Engineer: The target is the C-terminal domain-containing protein of the bacterial GreA/GreB transcription elongation factor family, and the binder is a 78-residue helical minibinder.

Target sequence: MQTVAAVVPARARAQAKDRVELGCRVVVREARSRRAHTLTLVSPGEADPERDHISTESPLGQALLGRRLGESITIRAPIGELQYHIIEIT

Starting binder: MSKREYITRYLKSLEELGVSPEEYERVLRNISAPVRAKANAADDDDDDDDDAADVLFALIIWYDHIVDRARRRRRRRQ

Modelled complex:
Amino acid sequence: MQTVAAVVPARARAQAKDRVELGCRVVVREARSRRAHTLTLVSPGEADPERDHISTESPLGQALLGRRLGESITIRAPIGELQYHIIEIT
Amino acid sequence: MSKREYITRYLKSLEELGVSPEEYERVLRNISAPVRAKANAADDDDDDDDDAADVLFALIIWYDHIVDRARRRRRRRQ
């Protein structure tokens, strides 16, 4: 008789991400073009624009932090204001 | 107002931020990279504006990075 402590709840840690935080992979859809794009929030020393890794301290990173799935943000760009909708957070 | 005009304005803005010639070349190479350009062109049944939108997003990311770095360097020197 094996008394194995294998009785564990199946999936208690599977938590849907609903807020943007450090380390999140975020998919945004630009409102005008409707094109979806993926980025990742990282620490300032880990930023890498060639891989779409943005610092949490950058203007875009600050606009995304704490936002929920389905929310939108507006950023100022050289071409005007751009609006993005957050469609995925992982 | 075409997507190409928007790209030109972004590149001018990067020059105004005073990026080094080396970094400017990195930006140009990244937005033209075969892997990135291939991904954009892989679905060429779509409007050409979709490919430009991917380039614009890359420029948004680069602009965001360069602005952040410039602000951080100024803060450190004070």
């Amino acid at each position: 008789m094996q008394t194995v402590a294998a009785v564990v709840p199946a999936r208690a840690r599977a938590q849907a991400k609903d807020r943007v935080e450090l380390g999140c992979r975020v998919v945004v859809r630009e409102a005008r073009s409707r094109r979806a794009h993926t980025l990742t929030l990282v620490s300032p020393g880990e930023a890498d624009p060639e891989r779409d890794h943005i610092s949490t301290e950058s203007p875009l990173g600050q606009a995304l932090l704490g936002r929920r799935l389905g929310e939108s943000i507006t950023i100022r760009a050289p071409i005007g204001e751009l609006q993005y909708h957050i469609i995925e957070i992982t | 107002m075409s997507k190409r005009e928007y790209i030109t304005r972004y590149l001018k803005s990067l020059e105004e931020l005073g990026v080094s010639p080396e970094e400017y070349e990195r930006v140009l190479r990244n937005i033209s990279a075969p892997v990135r350009a291939k991904a954009n062109a892989a679905d060429d049944d779509d409007d050409d504006d979709d490919d430009a939108a991917d380039v614009l997003f890359a420029l948004i990311i680069w602009y965001d990075h360069i602005v952040d770095r410039a602000r951080r360097r100024r803060r450190r020197r004070q």

What does the site look like?

Analyst: The target offers nonpolar side chains such as L39, I54, L60 and Y84, loops bearing P49 and P78, and charges at R35, E50 and E57. The binder meets it mostly through helix 3. Nothing here is measured: all structures and effects on binding are a model's predictions.

Engineer: Take the binder swaps N40Q, D64Y and D68S. N40, in helix 2, has no lasting contact. In helix 3, D64 hydrogen-bonds to target S58 and the backbone of L60, and D68 touches S58. What would you anticipate?

Analyst: A predicted decline, so the starting design remains the parent, the best so far. Y64 lies against target P59, L60 and I75 and bonds to the R76 backbone, while S68 still touches S58 and Q40 stays free. Losing the original hydrogen bonds may outweigh the added packing, but no swap is isolated.

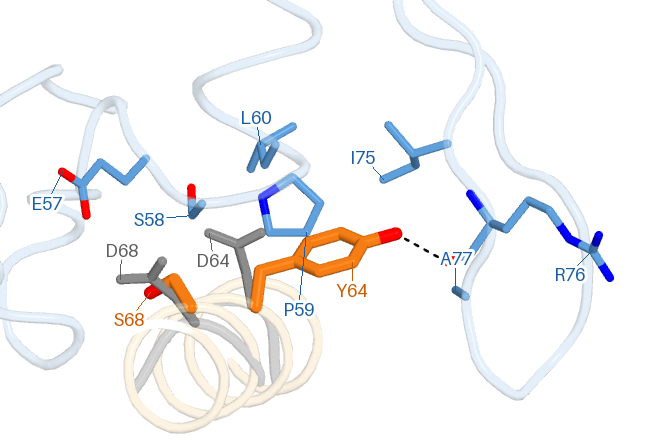
D64Y and D68S near target S58, P59, L60 and R76, with old side chains gray, new ones orange and target residues blue. Only one of the repeated predictions is pictured each time, with dashes for its possible hydrogen bonds; the text follows the consensus of the predictions, so the two can differ.

Engineer: Binder I61, in helix 3, rests against target P49 and I54. Does I61V make a weaker binder?

Analyst: Not weaker, just about equivalent in the prediction, and the parent stays. The shorter valine keeps target P49 and loses I54, suggesting that contact contributes little.

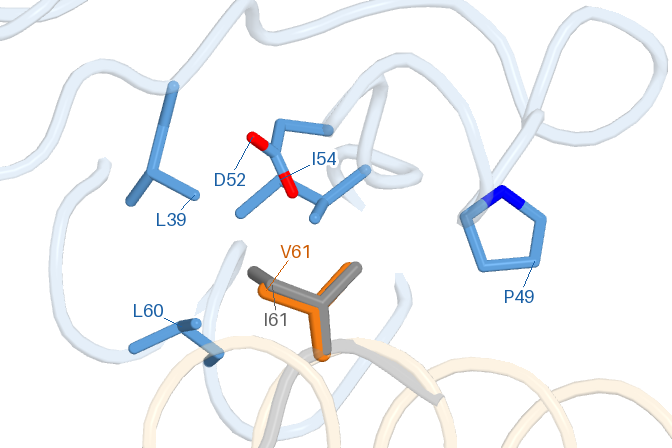
I61V beside target P49 and I54.

Engineer: Binder R9, in helix 1, only grazes target P78 and I79. Describe the consequence of R9D or two.

Analyst: None predicted, so it isn't kept. D9 brushes target I79, and binder Y10 gains target A77. With no salt bridge to break, reversing the charge probably matters little.

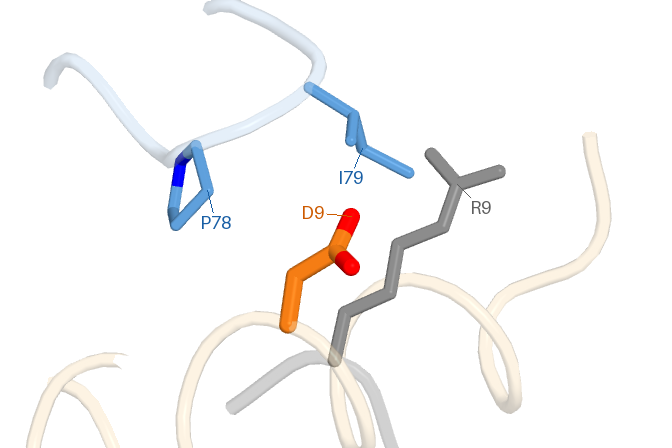
R9D near target P78 and I79.

Engineer: Binder Y63, in helix 3, leans on target P78. Would you expect Y63I to help?

Analyst: No, modelled engagement seems unaffected, and the parent stands. I63 has no stable contact, and binder Y10 loses target I79, so both contacts appear dispensable here.

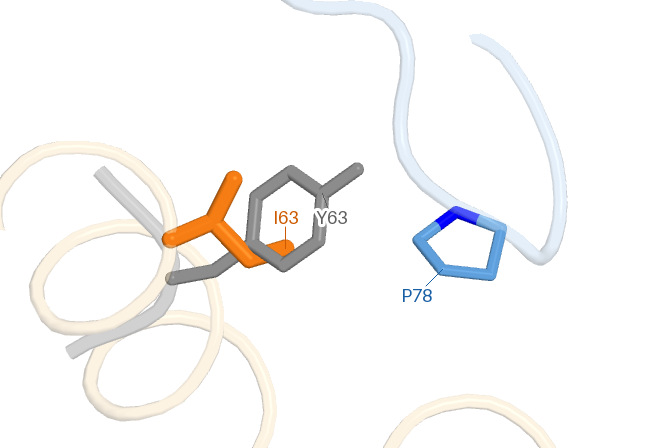
Y63I near target P78.

Engineer: Binder S13, in helix 1, also touches target P78. What would you anticipate from S13G?

Analyst: A predicted improvement, making this variant the parent. G13 hardly reaches the proline, but binder Y10, L56 and F57 gain target A77, L82 and V28, respectively. Removing the side chain may let the helices settle closer.

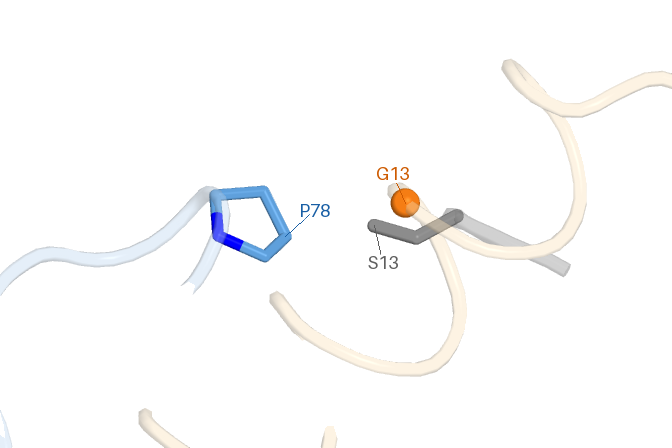
S13G beside target P78.

Engineer: Binder K38, in helix 2, has no consistent target partner. Does K38R weaken binding?

Analyst: Yes, it is predicted to be weaker and is dropped. R38 finds no partner either. Binder F57 gains target L39 while binder R72 loses target P44, which doesn't clearly explain the decline.

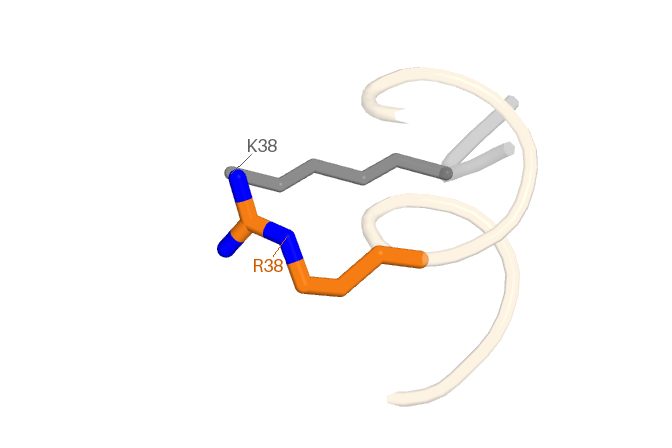
K38R, with the old binder laid onto the new pose and no target residue close enough to draw.

Engineer: Binder M1, in the terminal loop, makes no regular contact, while R9 now rests on target I79. Sum up M1I with R9E briefly.

Analyst: Predicted decline, so neither is kept. I1 stays free, and E9 only skims target P78 and I79. A carboxylate may suit that nonpolar loop poorly, but R9D is neutral in the earlier parent, and M1I could contribute.

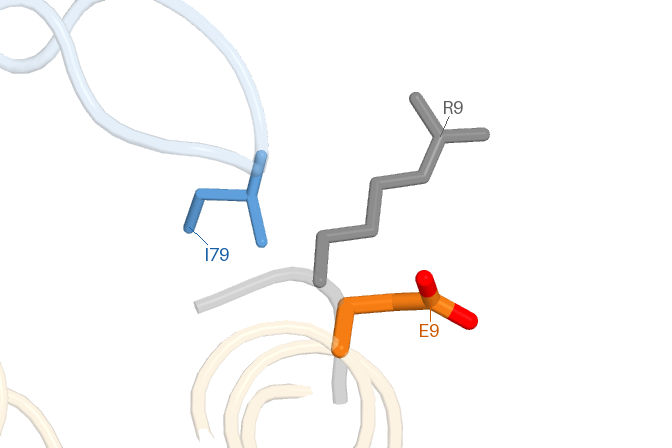
R9E near target I79.

Engineer: Would N30L, F57W and D64S help together? Binder N30, in helix 2, touches target E50. Binder F57, in helix 3, meets target V28, H37 and Y84, and D64 has its original hydrogen bonds.

Analyst: No, they are expected to hinder engagement, so the parent stays. L30 loses target E50, W57 adds L39, and S64 keeps the hydrogen bonds without packing against L60. Binder Y10 loses target A77. Placing leucine by an acidic residue may be the cost, though this variant can't separate the swaps.

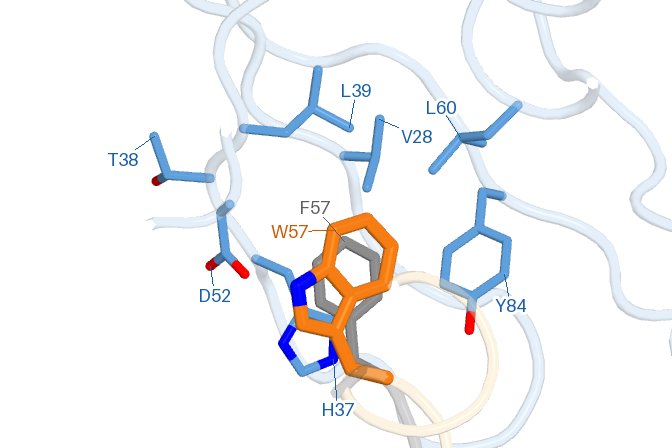
F57W among target V28, H37, L39 and Y84.

Engineer: Suppose D64S comes with R9F. Binder D64 bonds to target S58 and L60, and R9 touches target I79. What would you anticipate?

Analyst: A computed improvement, and both enter the parent. F9 spreads over target A77, P78 and I79, while S64 preserves the hydrogen bonds. Binder Y6 bonds to the target's E81 backbone, and F57 and I61 gain target L39 and D52, although binder Y10 and Y63 leave P78. An aromatic ring plausibly suits the proline loop, but the credit belongs to the pair.

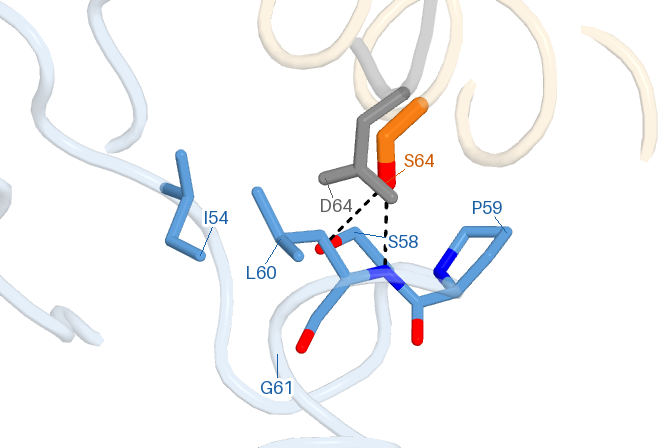
D64S beside target S58, P59 and L60.

Engineer: Binder S32, in helix 2, has no lasting target contact. Is the S32G variant weaker?

Analyst: Yes, weaker in the model, so serine stays. G32 makes no contact either. The interface offers no explanation, though glycine's flexibility may destabilize this helix.

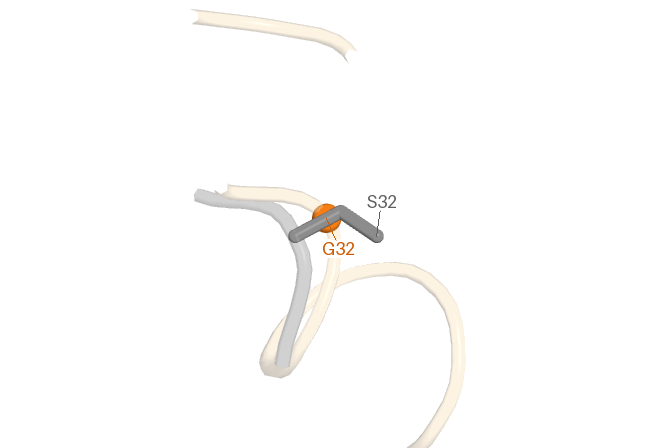
S32G, with no target residue near enough to draw.

Engineer: Binder A39, in helix 2, lacks a stable partner, and D68 touches target S58 near the like-charged E57. What is the short verdict on A39I with D68E?

Analyst: A large predicted decline, and both are discarded. I39 stays free, while E68 presses against target E57 as well as S58. Binder Y6, F9 and R72 lose their links to target E81, A77 and P44, respectively. The longer acid may increase repulsion, though isoleucine could also disturb the fold.

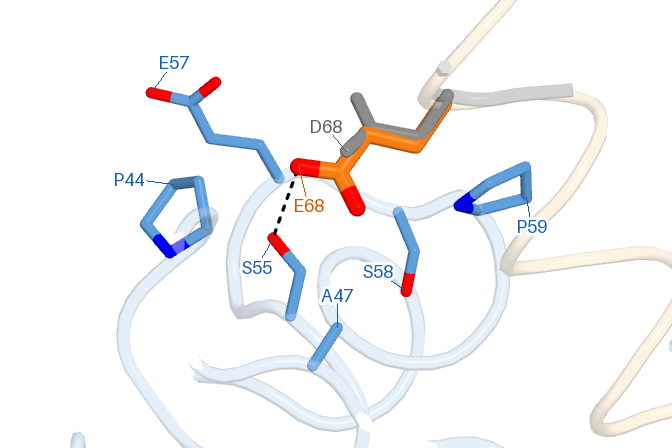
D68E near target E57 and S58.

Engineer: Would F9L, D50E and F57K help? Binder F9 covers target A77 through I79, D50 in helix 3 touches target R35, and F57 sits among target V28, H37, L39 and Y84.

Analyst: No, they should greatly hinder predicted engagement, and the parent is unchanged. L9 loses target A77, while binder E50 keeps R35. K57 forms a salt bridge with target D52 but retains only H37 of its old partners, and binder Y6 loses its hold on target G80 through L82. The salt bridge probably can't repay the lost aromatic packing.

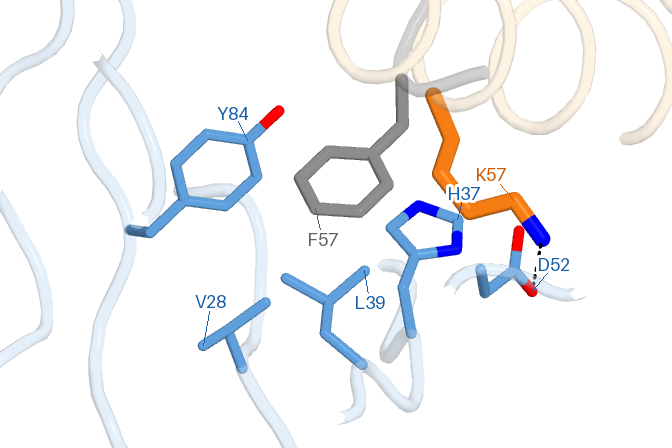
F57K among target V28, H37, D52 and Y84.

Engineer: Binder N30 still touches target E50. What would you anticipate from N30L alone?

Analyst: A steep predicted decline, so asparagine stays. L30 loses that contact and the binder shifts, with Y6 leaving target G80 through L82 while Y10 and L56 gain contacts on the target's P78 loop. A polar residue here may help set the pose, which could also explain the earlier decline involving N30L.

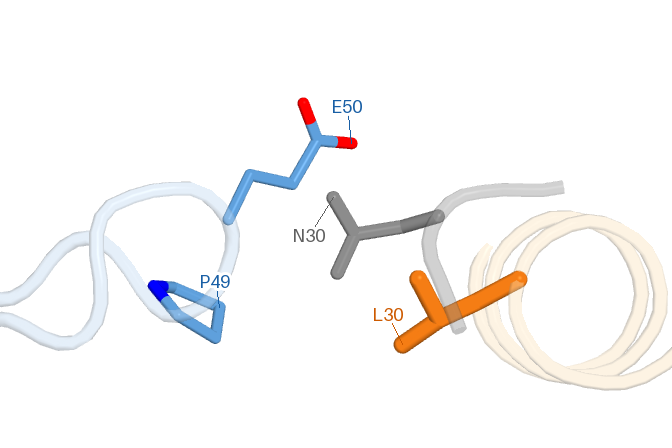
N30L near target P49 and E50.

Engineer: In binder helix 3, D54 forms a salt bridge with target R35, F57 covers the patch around target Y84, and R71 grazes target P59. Do D54Q, F57S and R71F weaken binding?

Analyst: Yes, the variant is predicted to be far weaker and is set aside. The model can't place it reliably, so its contacts are unknown. Removing both a salt bridge and an aromatic anchor is a plausible cause.

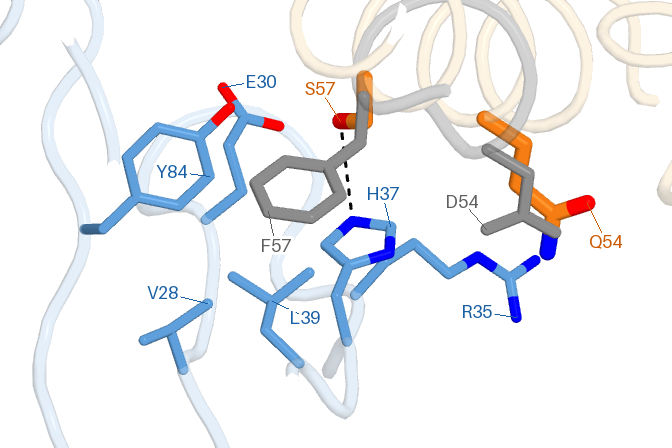
F57S and D54Q with target V28, R35, H37 and Y84.

Engineer: Binder F9 lies across target A77, P78 and I79. Describe the consequence of F9I.

Analyst: Large predicted decline, so phenylalanine stays. I9 loses target A77, and binder Y6 again leaves target G80 through L82, despite new loop contacts from binder Y10 and L56. Being nonpolar seems insufficient, and the ring's shape and reach probably matter.

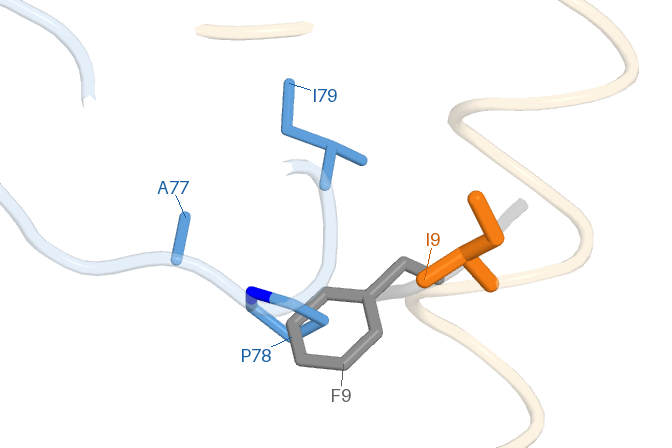
F9I beside target A77, P78 and I79.

Engineer: Would Y24E, P34K and F57W help? Binder Y24 and P34, in helix 2, have no regular contacts, and F57 meets target V28, H37, L39 and Y84.

Analyst: Yes, they are predicted to help, and this variant becomes the parent. E24 stays free. K34 bonds to the target's P49 backbone, touches E50 and forms a salt bridge with D52, while W57 adds target L60. Binder K38 gains hydrogen bonds to target H37 and the A36 backbone, and M1 reaches target P78, though Y6 loses its contacts. Complementary charge, a larger ring and removing a proline from a helix could all contribute, but none is isolated.

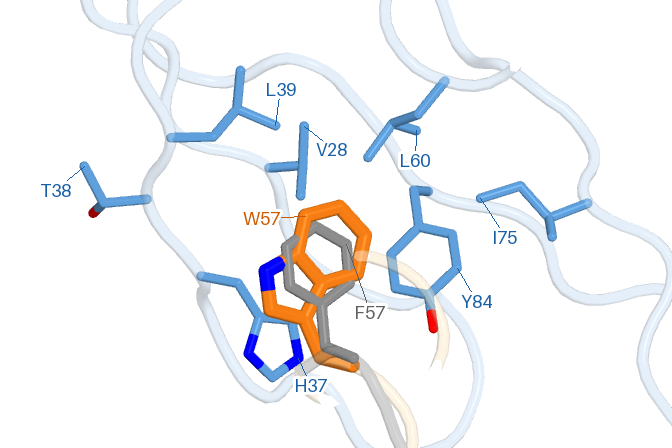
F57W among target V28, H37, L39, L60 and Y84.

Engineer: Which design is best overall?

Analyst: That one, carrying R9F, S13G, Y24E, P34K, F57W and D64S. It is predicted to bind far better than the start, with a confidently modelled interface.

Final binder: MSKREYITFYLKGLEELGVSPEEEERVLRNISAKVRAKANAADDDDDDDDDAADVLWALIIWYSHIVDRARRRRRRRQ

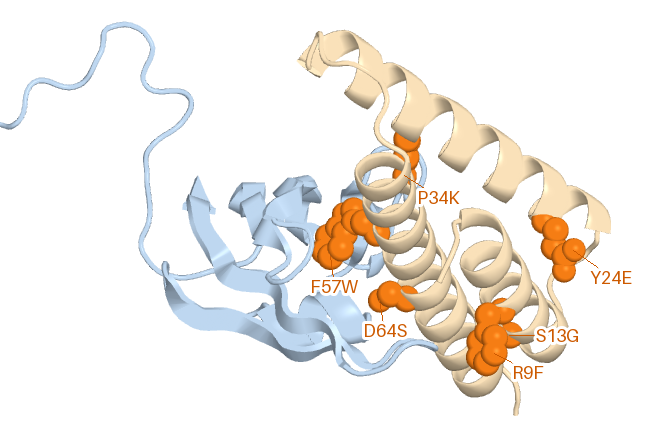
The final complex, with the target pale blue, the binder pale orange and side chains that differ from the start as orange spheres.

Engineer: What does this target want from a binder?

Analyst: The predictions favor an aromatic anchor at binder position 57 against target V28, H37, L39 and Y84, supported by nonpolar residues at binder 60 through 62. At the target's P78 loop, they favor phenylalanine at binder 9 and glycine at 13.

Around that packing, they favor polar partners: binder N30 beside target E50, acids at binder 50 and 54 facing target R35, and a small hydrogen-bonding residue at binder 64 for target S58 and the L60 backbone. Lysine at binder 34 complements target D52, although it, W57 and S64 appear only in combined swaps.

They disfavor leucine at binder 30, isoleucine at 9, glycine at 32 and arginine at 38. With less certainty, since other swaps accompany them, they also argue against a small or charged residue at binder 57, tyrosine at 64, and a longer acid at 68 beside target E57.